The target was 2'-deoxynucleoside 5'-phosphate N-hydrolase 1.

Target sequence: MKIYVCHSSGFDFRKELYEPIRNSFLNTKHEFIFPHEKSNEVFNSKEVIPTCDLVIAEISYPSTGLGIELGWANKDKKRIVLIYRKGSKVSRSLRIVSNDFTEYSNEKDLIKKLESALK

Starting binder sequence: GKSLYDFNDPEEAEAVIIGLRAIIEFMRDGPNPNVSEEENEKMIRLMKEMIEAYDRGDAERVQETFDEMFQ

The predicted pose of the binder on its target:
């Protein structure tokens, strides 16, 4: 699958999200689109999201940009998998765009949970 | 031509507003530690104003608030 990964800047997403996925077997089975892997430049997610099969949204921390991207994914009727770190104060209001919530506790568990969700 | 931020397109405006409704309560309850309380409160205020303008059909105000968020 072609999978767009969105998130806020509230955590070290390169080390805690991008690298674990790139270093896992999931990277051999799916095409992951990471908007800030090579630079911090503004990414044109509005045009990219329609080309993807599904969206993974890491929602441990909120941002305005994350909300807008979820709105675009919802408009395009994309499957949205919401993932969050154990202990995060995640709002139930996100059910407006998806009912697919998956909690993870650490890097190893993140990969295990994504494997199950992407079957 | 179609612009990236065309709030005269009802489907595009609706998509952004749905996303803001989903995230605004989250920004109140669990703020981002890399964003100051002042900046977070400003964004919540702009989001609320944008949503209210959309609900009353004020497309010009919707566009103005969106542009302010990203200046």
């Amino acid at each position: 699958m072609k999978i767009y990964v969105c998130h806020s800047s509230g955590f070290d997403f390169r080390k805690e999200l991008y690298e674990p996925i790139r270093n896992s077997f999931l990277n051999t089975k799916h095409e992951f689109i990471f908007p800030h892997e090579k630079s911090n430049e503004v990414f044109n997610s509005k045009e990219v999201i329609p080309t993807c099969d599904l969206v993974i949204a890491e929602i441990s921390y909120p941002s305005t940009g994350l909300g807008i991207e979820l709105g675009w994914a919802n408009k395009d009727k994309k499957r949205i998998v919401l993932i969050y770190r154990k202990g995060s104060k995640v709002s139930r209001s996100l059910r407006i765009v998806s009912n697919d919530f998956t909690e993870y506790s650490n890097e190893k568990d993140l990969i295990k949970k994504l494997e199950s969700a992407l079957k | 031509g179609k612009s990236l931020y065309d709030f005269n397109d009802p489907e595009e405006a609706e998509a952004v507003i749905i996303g803001l409704r989903a995230i605004i309560e989250f920004m109140r309850d669990g703020p981002n530690p890399n964003v100051s309380e002042e900046e977070n409160e400003k964004m919540i205020r702009l989001m609320k104003e944008m949503i209210e303008a959309y609900d009353r059909g004020d497309a010009e105000r919707v566009q103005e608030t969106f542009d302010e968020m990203f200046q």

All structures and binding effects described here were computed rather than measured.

## Variant 1

Binding was examined for the change of binder glycine 30 to valine, and the predicted result was a gain over the starting design. Gly30, in a loop, had only grazed target Pro62, whereas valine rested against target Pro62 and Lys89. This added nonpolar contact probably outweighed the loss of a backbone hydrogen bond from binder Leu4 to target Lys46. Val30 was carried forward.

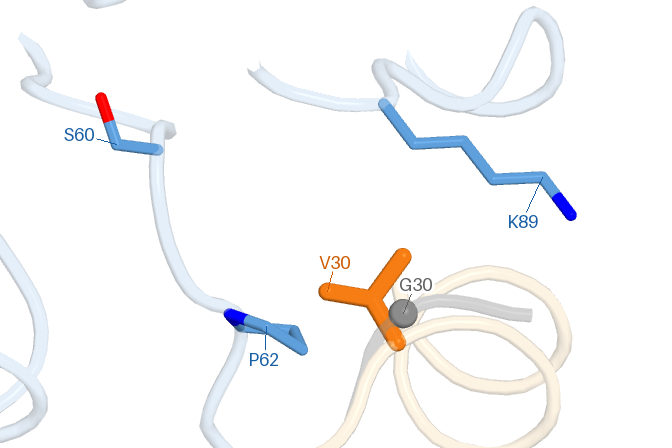
Glycine 30 to valine, with the old side chain in gray, the new one in orange, and target Ser60, Pro62 and Lys89 in blue. These views use one predicted model apiece and draw its polar contacts as dashes; the text follows the consensus of the predictions, so the two can differ.

## Variant 2

When phenylalanine 26 to histidine was introduced into the best design so far, predicted binding was essentially unchanged. Both rings, projecting from the first helix, contacted target Ile59, Pro62, Ser91 and Leu94. Histidine added hydrogen bonds to target Ser91 and the Ile59 backbone, which may only have offset the cost of burying a more polar ring. The change was set aside.

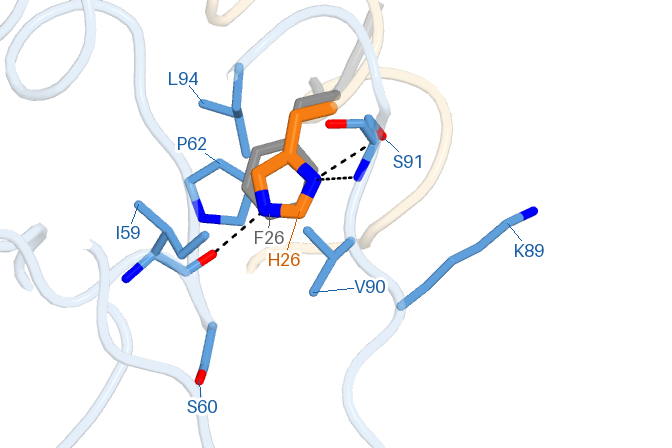
Phenylalanine 26 to histidine, with target Ile59, Pro62, Ser91 and Leu94.

## Variant 3

Modelled engagement of the target by the proline 33 to aspartate variant waned. The loop proline had lain against target Gly10 and Tyr61, but aspartate made no lasting contact, and binder Asn32 lost its hydrogen bond to the target Pro62 backbone. Proline's rigid ring probably both supplied nonpolar surface and held the loop in shape. Pro33 was retained.

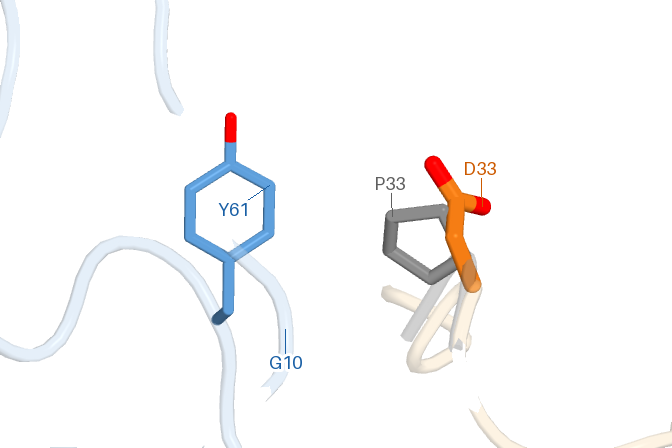
Proline 33 to aspartate, with target Gly10 and Tyr61.

## Variant 4

Per the model, phenylalanine 26 to histidine together with proline 31 to glutamine probably boosted affinity. His26 again hydrogen-bonded to target Ser91 and the Ile59 backbone, and binder Asp29 gained a hydrogen bond to the same serine. Loop residue 31 only brushed target Tyr61 before and after. Histidine alone had been neutral, so glutamine may have helped indirectly by relaxing the loop, though it was never tested alone. Both changes were carried forward.

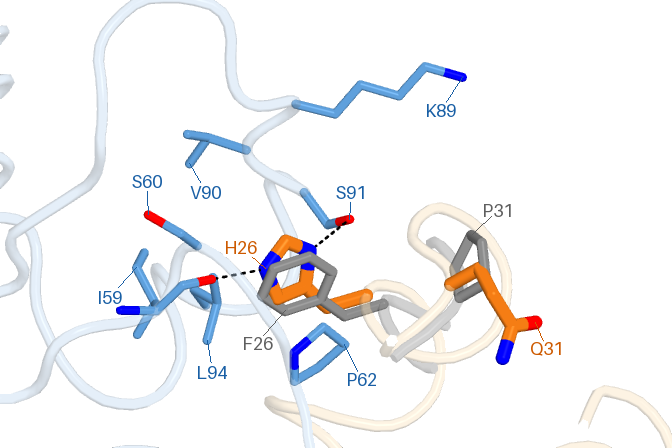
Phenylalanine 26 to histidine and proline 31 to glutamine, with target Ile59, Pro62, Ser91 and Leu94.

## Variant 5

With isoleucine 23 changed to glutamate, the target was predicted to be engaged worse than by the best design so far. From the first helix, isoleucine had met target Pro62, Leu66 and Gly67. Glutamate hydrogen-bonded to the target Ser63 backbone but lost Leu66, and binder His26 lost its bond to target Ile59. A charge was probably costly on this nonpolar patch, and Ile23 was kept.

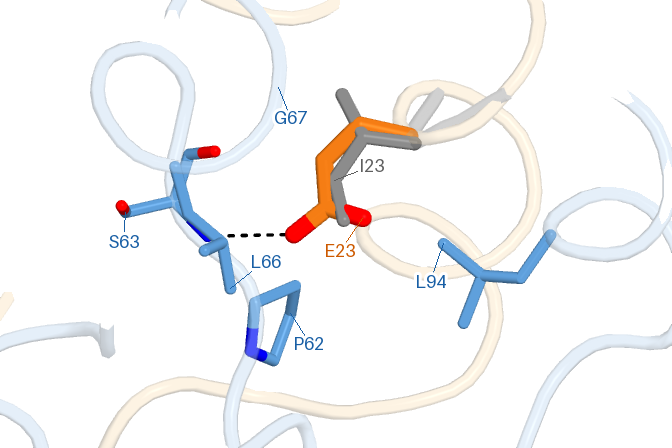
Isoleucine 23 to glutamate, with target Pro62, Ser63, Leu66 and Gly67.

## Variant 6

For the lysine 2 to tyrosine variant, the computed result was parity with the best design so far. Neither side chain, in the binder's N-terminal loop, made sustained contact with the target, which likely explained the indifference. The change was not adopted.

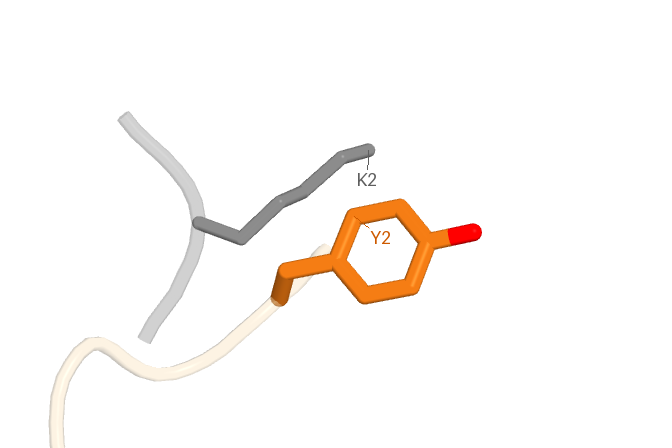
Lysine 2 to tyrosine, with no target residue close enough to be drawn.

## Variant 7

When glycine 19 to alanine and aspartate 29 to tryptophan were introduced into the first helix, predicted binding was greatly weakened. Gly19 had skimmed target Gly67 and Gly71, while alanine reached target Leu70. Trp29 lay against target Lys89 and Val90 but lacked aspartate's hydrogen bond to Ser91. A methyl group might have wedged the binder helix away from the target's, or tryptophan might have been too bulky; the two effects were not separated. Both changes were dropped.

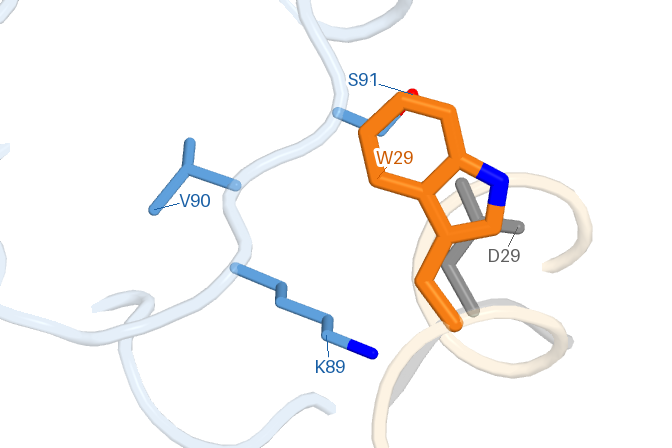
Aspartate 29 to tryptophan, with target Lys89, Val90 and Ser91.

## Variant 8

Predicted engagement of the target by the glutamate 12 to isoleucine variant intensified. Glutamate, early in the first helix, had formed a salt bridge with target Lys46. Isoleucine gave this up but still touched the lysine and reached target Trp72, which binder Val16 now also contacted. Covering the indole ring was apparently worth more than the ion pair. Ile12 was carried forward.

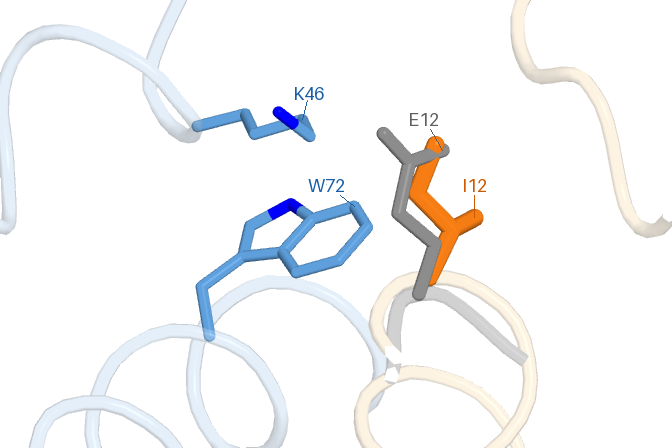
Glutamate 12 to isoleucine, with target Lys46 and Trp72.

## Variant 9

Per the model, aspartate 29 to leucine probably did not alter affinity. Aspartate had touched target Lys89 and hydrogen-bonded to Ser91, whereas leucine spread across target Lys89, Val90 and Ser91. Neighboring hydrogen bonds from the binder also rearranged. Nonpolar contact seemed to compensate for the polar contact lost, and Asp29 stayed.

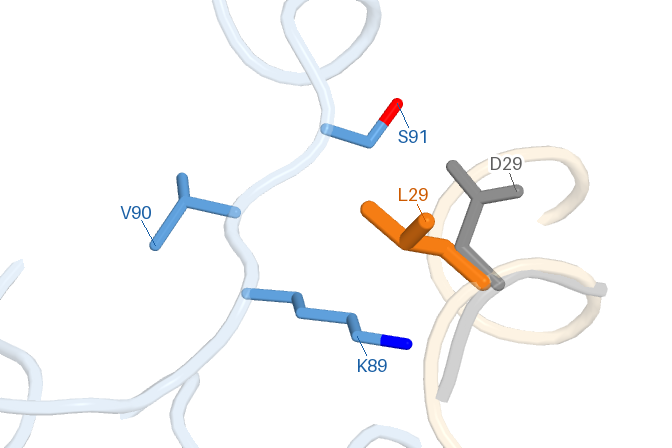
Aspartate 29 to leucine, with target Lys89, Val90 and Ser91.

## Variant 10

With leucine 20 changed to tyrosine and histidine 26 to asparagine, the modelled target was engaged worse than by the best design so far. Tyr20, in the first helix, settled against target Thr64, Gly67 and Ile68, which leucine had hardly reached. Asn26 hydrogen-bonded to the backbone of target Lys89 and Ser91 but lost Ile59 and Leu94. The smaller amide may have left that pocket underfilled, although this pair alone could not establish the cause. Neither change was kept.

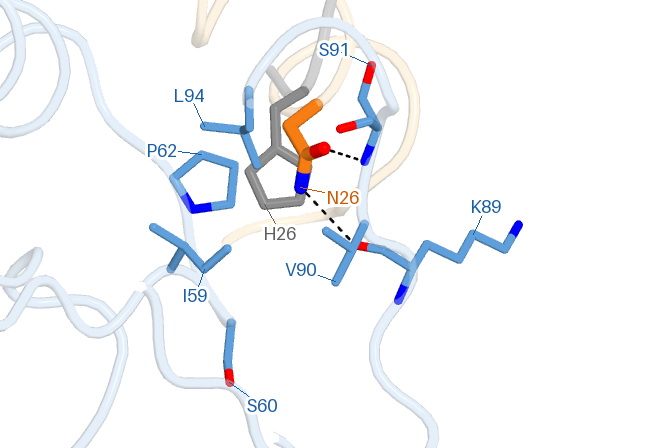
Histidine 26 to asparagine, with target Ile59, Pro62, Lys89, Ser91 and Leu94.

## Variant 11

Binding was examined for glutamate 14 to threonine, and the prediction was parity with the best design so far. This first-helix glutamate had formed a salt bridge with target Lys75, and threonine had no persistent partner. The ion pair probably contributed little, as is common where water competes for the charges. Glu14 remained.

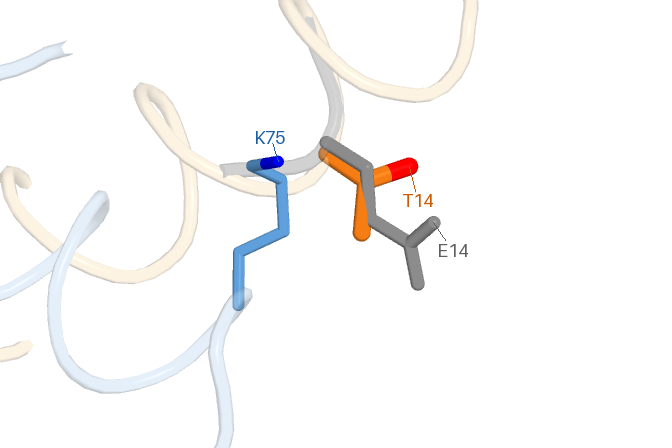
Glutamate 14 to threonine, with target Lys75.

## Variant 12

When alanine 22 to histidine and methionine 27 to leucine were introduced into the first helix, predicted binding was severely weakened. The variant could not be placed reliably on the target, so its contacts were unknown. Ala22 had nestled against target Ile96 and Val97, its backbone hydrogen-bonded to Ser93, while Met27 had met target Pro62 and Ser63. Crowding by histidine was plausible, but leucine could not be excluded as a cause. Both were discarded.

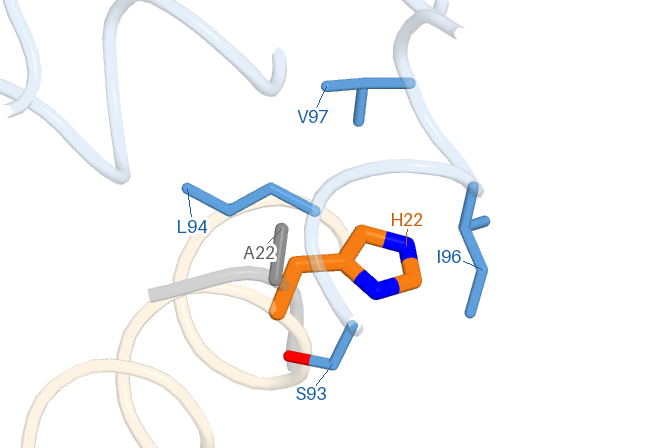
Alanine 22 to histidine, with target Ser93, Leu94, Ile96 and Val97.

## Variant 13

Computed engagement of the target by the leucine 20 to tyrosine variant persisted essentially unchanged. Tyrosine made fuller contact than leucine with target Thr64 and Ile68, to no evident benefit. Its neutrality here suggested that the loss in variant 10 came from Asn26, alone or in combination with it. Leu20 was retained.

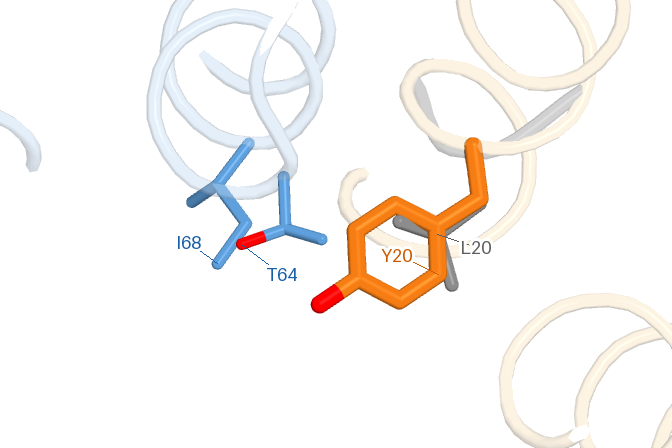
Leucine 20 to tyrosine, with target Thr64 and Ile68.

## Variant 14

Per the model, methionine 27 to valine with phenylalanine 66 to glutamate probably lowered affinity sharply. Valine preserved methionine's contacts with target Pro62 and Ser63. In the binder's third helix, Phe66 had only skirted target Ile68, and glutamate held no contact. These small differences did not explain so large a loss. Either change might have unsettled the binder's own fold, and neither was adopted.

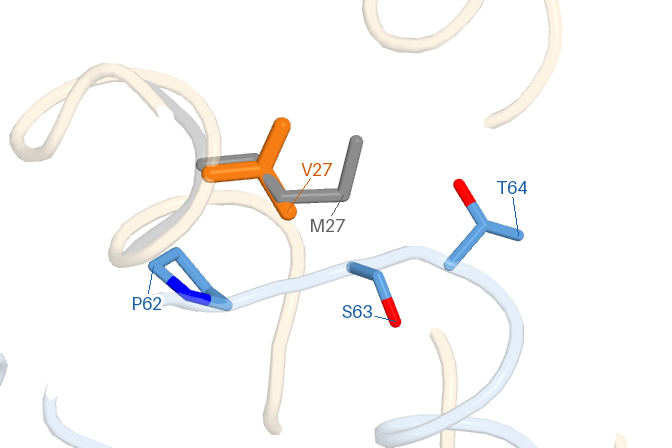
Methionine 27 to valine, with target Pro62, Ser63 and Thr64.

## Variant 15

With methionine 43 changed to leucine, the target was predicted to be engaged about as well as by the best design so far. Both residues, in the second helix, leaned on target Thr64, and their similar size and hydrophobicity probably made them interchangeable. Met43 was kept.

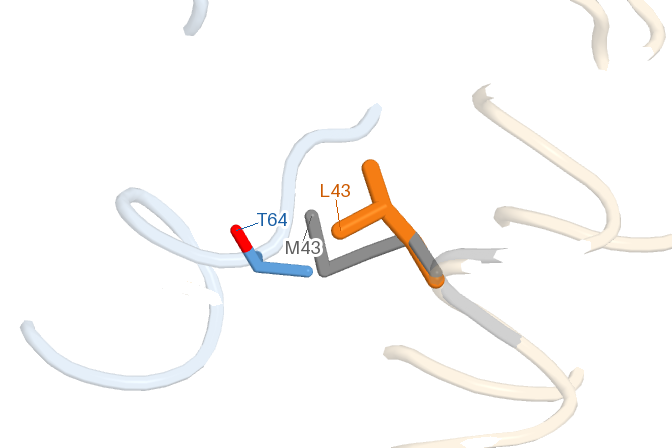
Methionine 43 to leucine, with target Thr64.

## Variant 16

For alanine 15 to leucine, the modelled result was parity with the best design so far. Both side chains, in the first helix, contacted target Trp72 and Lys75. There seemed to be room for the extra bulk, but it reached no new partner. Ala15 stayed.

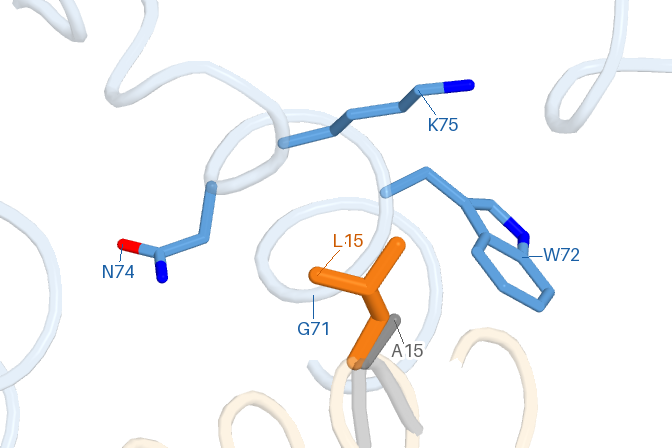
Alanine 15 to leucine, with target Gly71, Trp72, Asn74 and Lys75.

## Variant 17

When tyrosine 5 to valine and methionine 47 to histidine were introduced, predicted binding was weakened. Tyr5, in the N-terminal loop, had spanned target Lys46 and Trp72, but valine reached only the tryptophan. In the second helix, His47 hydrogen-bonded to target Thr64, which methionine had scarcely touched. Either the lost aromatic surface or the added polarity could have been responsible. Both changes were dropped.

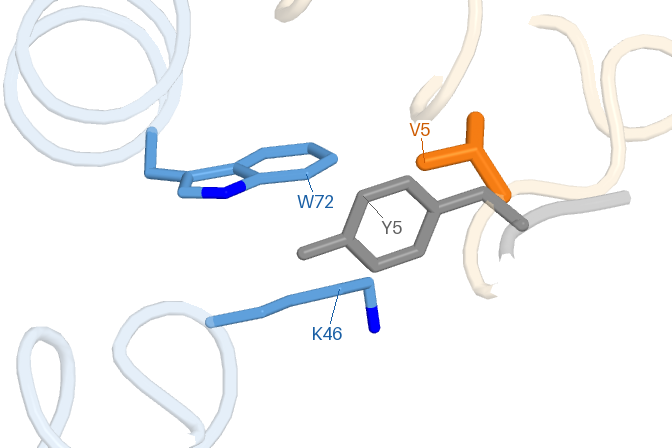
Tyrosine 5 to valine, with target Lys46 and Trp72.

## Variant 18

Modelled engagement by the variant combining histidine 26 to tryptophan with asparagine 34 to threonine waned steeply. Tryptophan extended to target Tyr61 and Leu66 but lacked histidine's hydrogen bonds, and binder Ile23 lost contact with target Pro62 and Leu66. In the loop, Thr34 did not keep asparagine's hydrogen bond to the target Ser9 backbone. The large indole may have displaced Ile23, though either change could have contributed. Neither was kept.

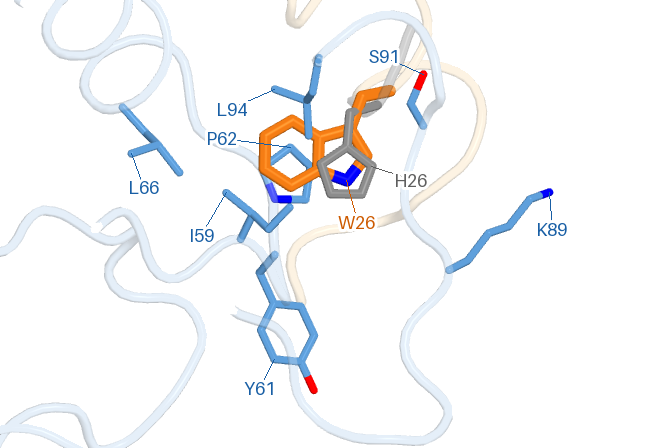
Histidine 26 to tryptophan, with target Ile59, Tyr61, Pro62, Leu66, Ser91 and Leu94.

## Variant 19

Per the model, glutamate 11 to tyrosine probably did not alter affinity. Early in the first helix, glutamate had touched only target Lys75. Tyrosine also reached target Lys46, Trp72 and Asp76, hydrogen-bonding to the aspartate. Why the broader contact brought no gain was unclear, and Glu11 remained.

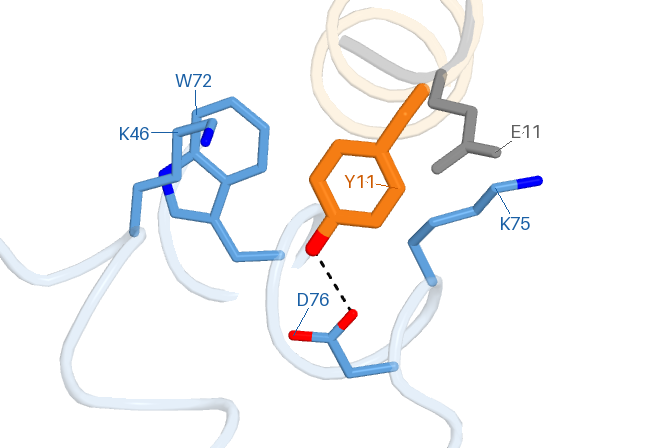
Glutamate 11 to tyrosine, with target Lys46, Trp72, Lys75 and Asp76.

## Final design

The best design overall was variant 8, which carried glutamate 12 to isoleucine, phenylalanine 26 to histidine, glycine 30 to valine and proline 31 to glutamine. It was predicted to bind far better than the starting design, with a confidently modelled interface.

Final binder sequence: GKSLYDFNDPEIAEAVIIGLRAIIEHMRDVQNPNVSEEENEKMIRLMKEMIEAYDRGDAERVQETFDEMFQ

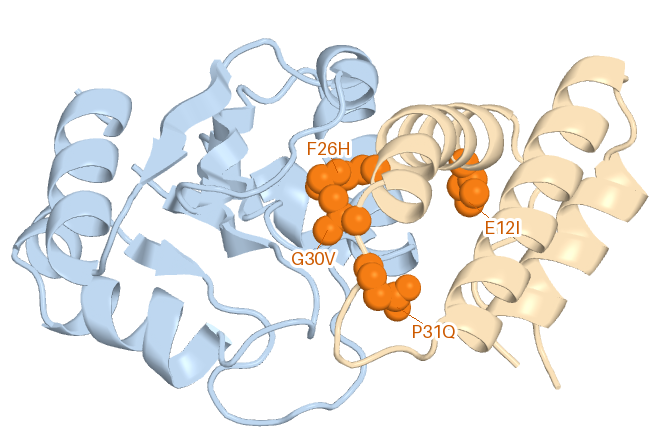
The final complex, with the target in pale blue, the binder in pale orange and side chains differing from the start as orange spheres.

## What the predictions favored

The binder's first helix and following loop carried most of the interface. The predictions favored nonpolar side chains at binder position 12 against target Lys46 and Trp72, at 23 against target Pro62, Leu66 and Gly67, and at 30 against target Pro62 and Lys89. They also favored proline at 33 beside target Gly10 and Tyr61. Binder position 26, among target Ile59, Pro62, Ser91 and Leu94, suited a medium-sized ring: phenylalanine, or histidine, which brought a gain only together with Gln31.

Acidic residues at binder positions 23 and 33 were disfavored. Evidence from paired changes argued more tentatively for keeping Gly19 and Ala22 small, retaining Tyr5, Met27, Asn34, Met47 and Phe66, and avoiding asparagine at 26 and tryptophan at 26 or 29. The single changes tried at binder positions 2, 11, 14, 15, 20, 29 and 43 made little predicted difference. Salt bridges to target Lys46 and Lys75 appeared dispensable, and added contact did not by itself ensure better predicted binding.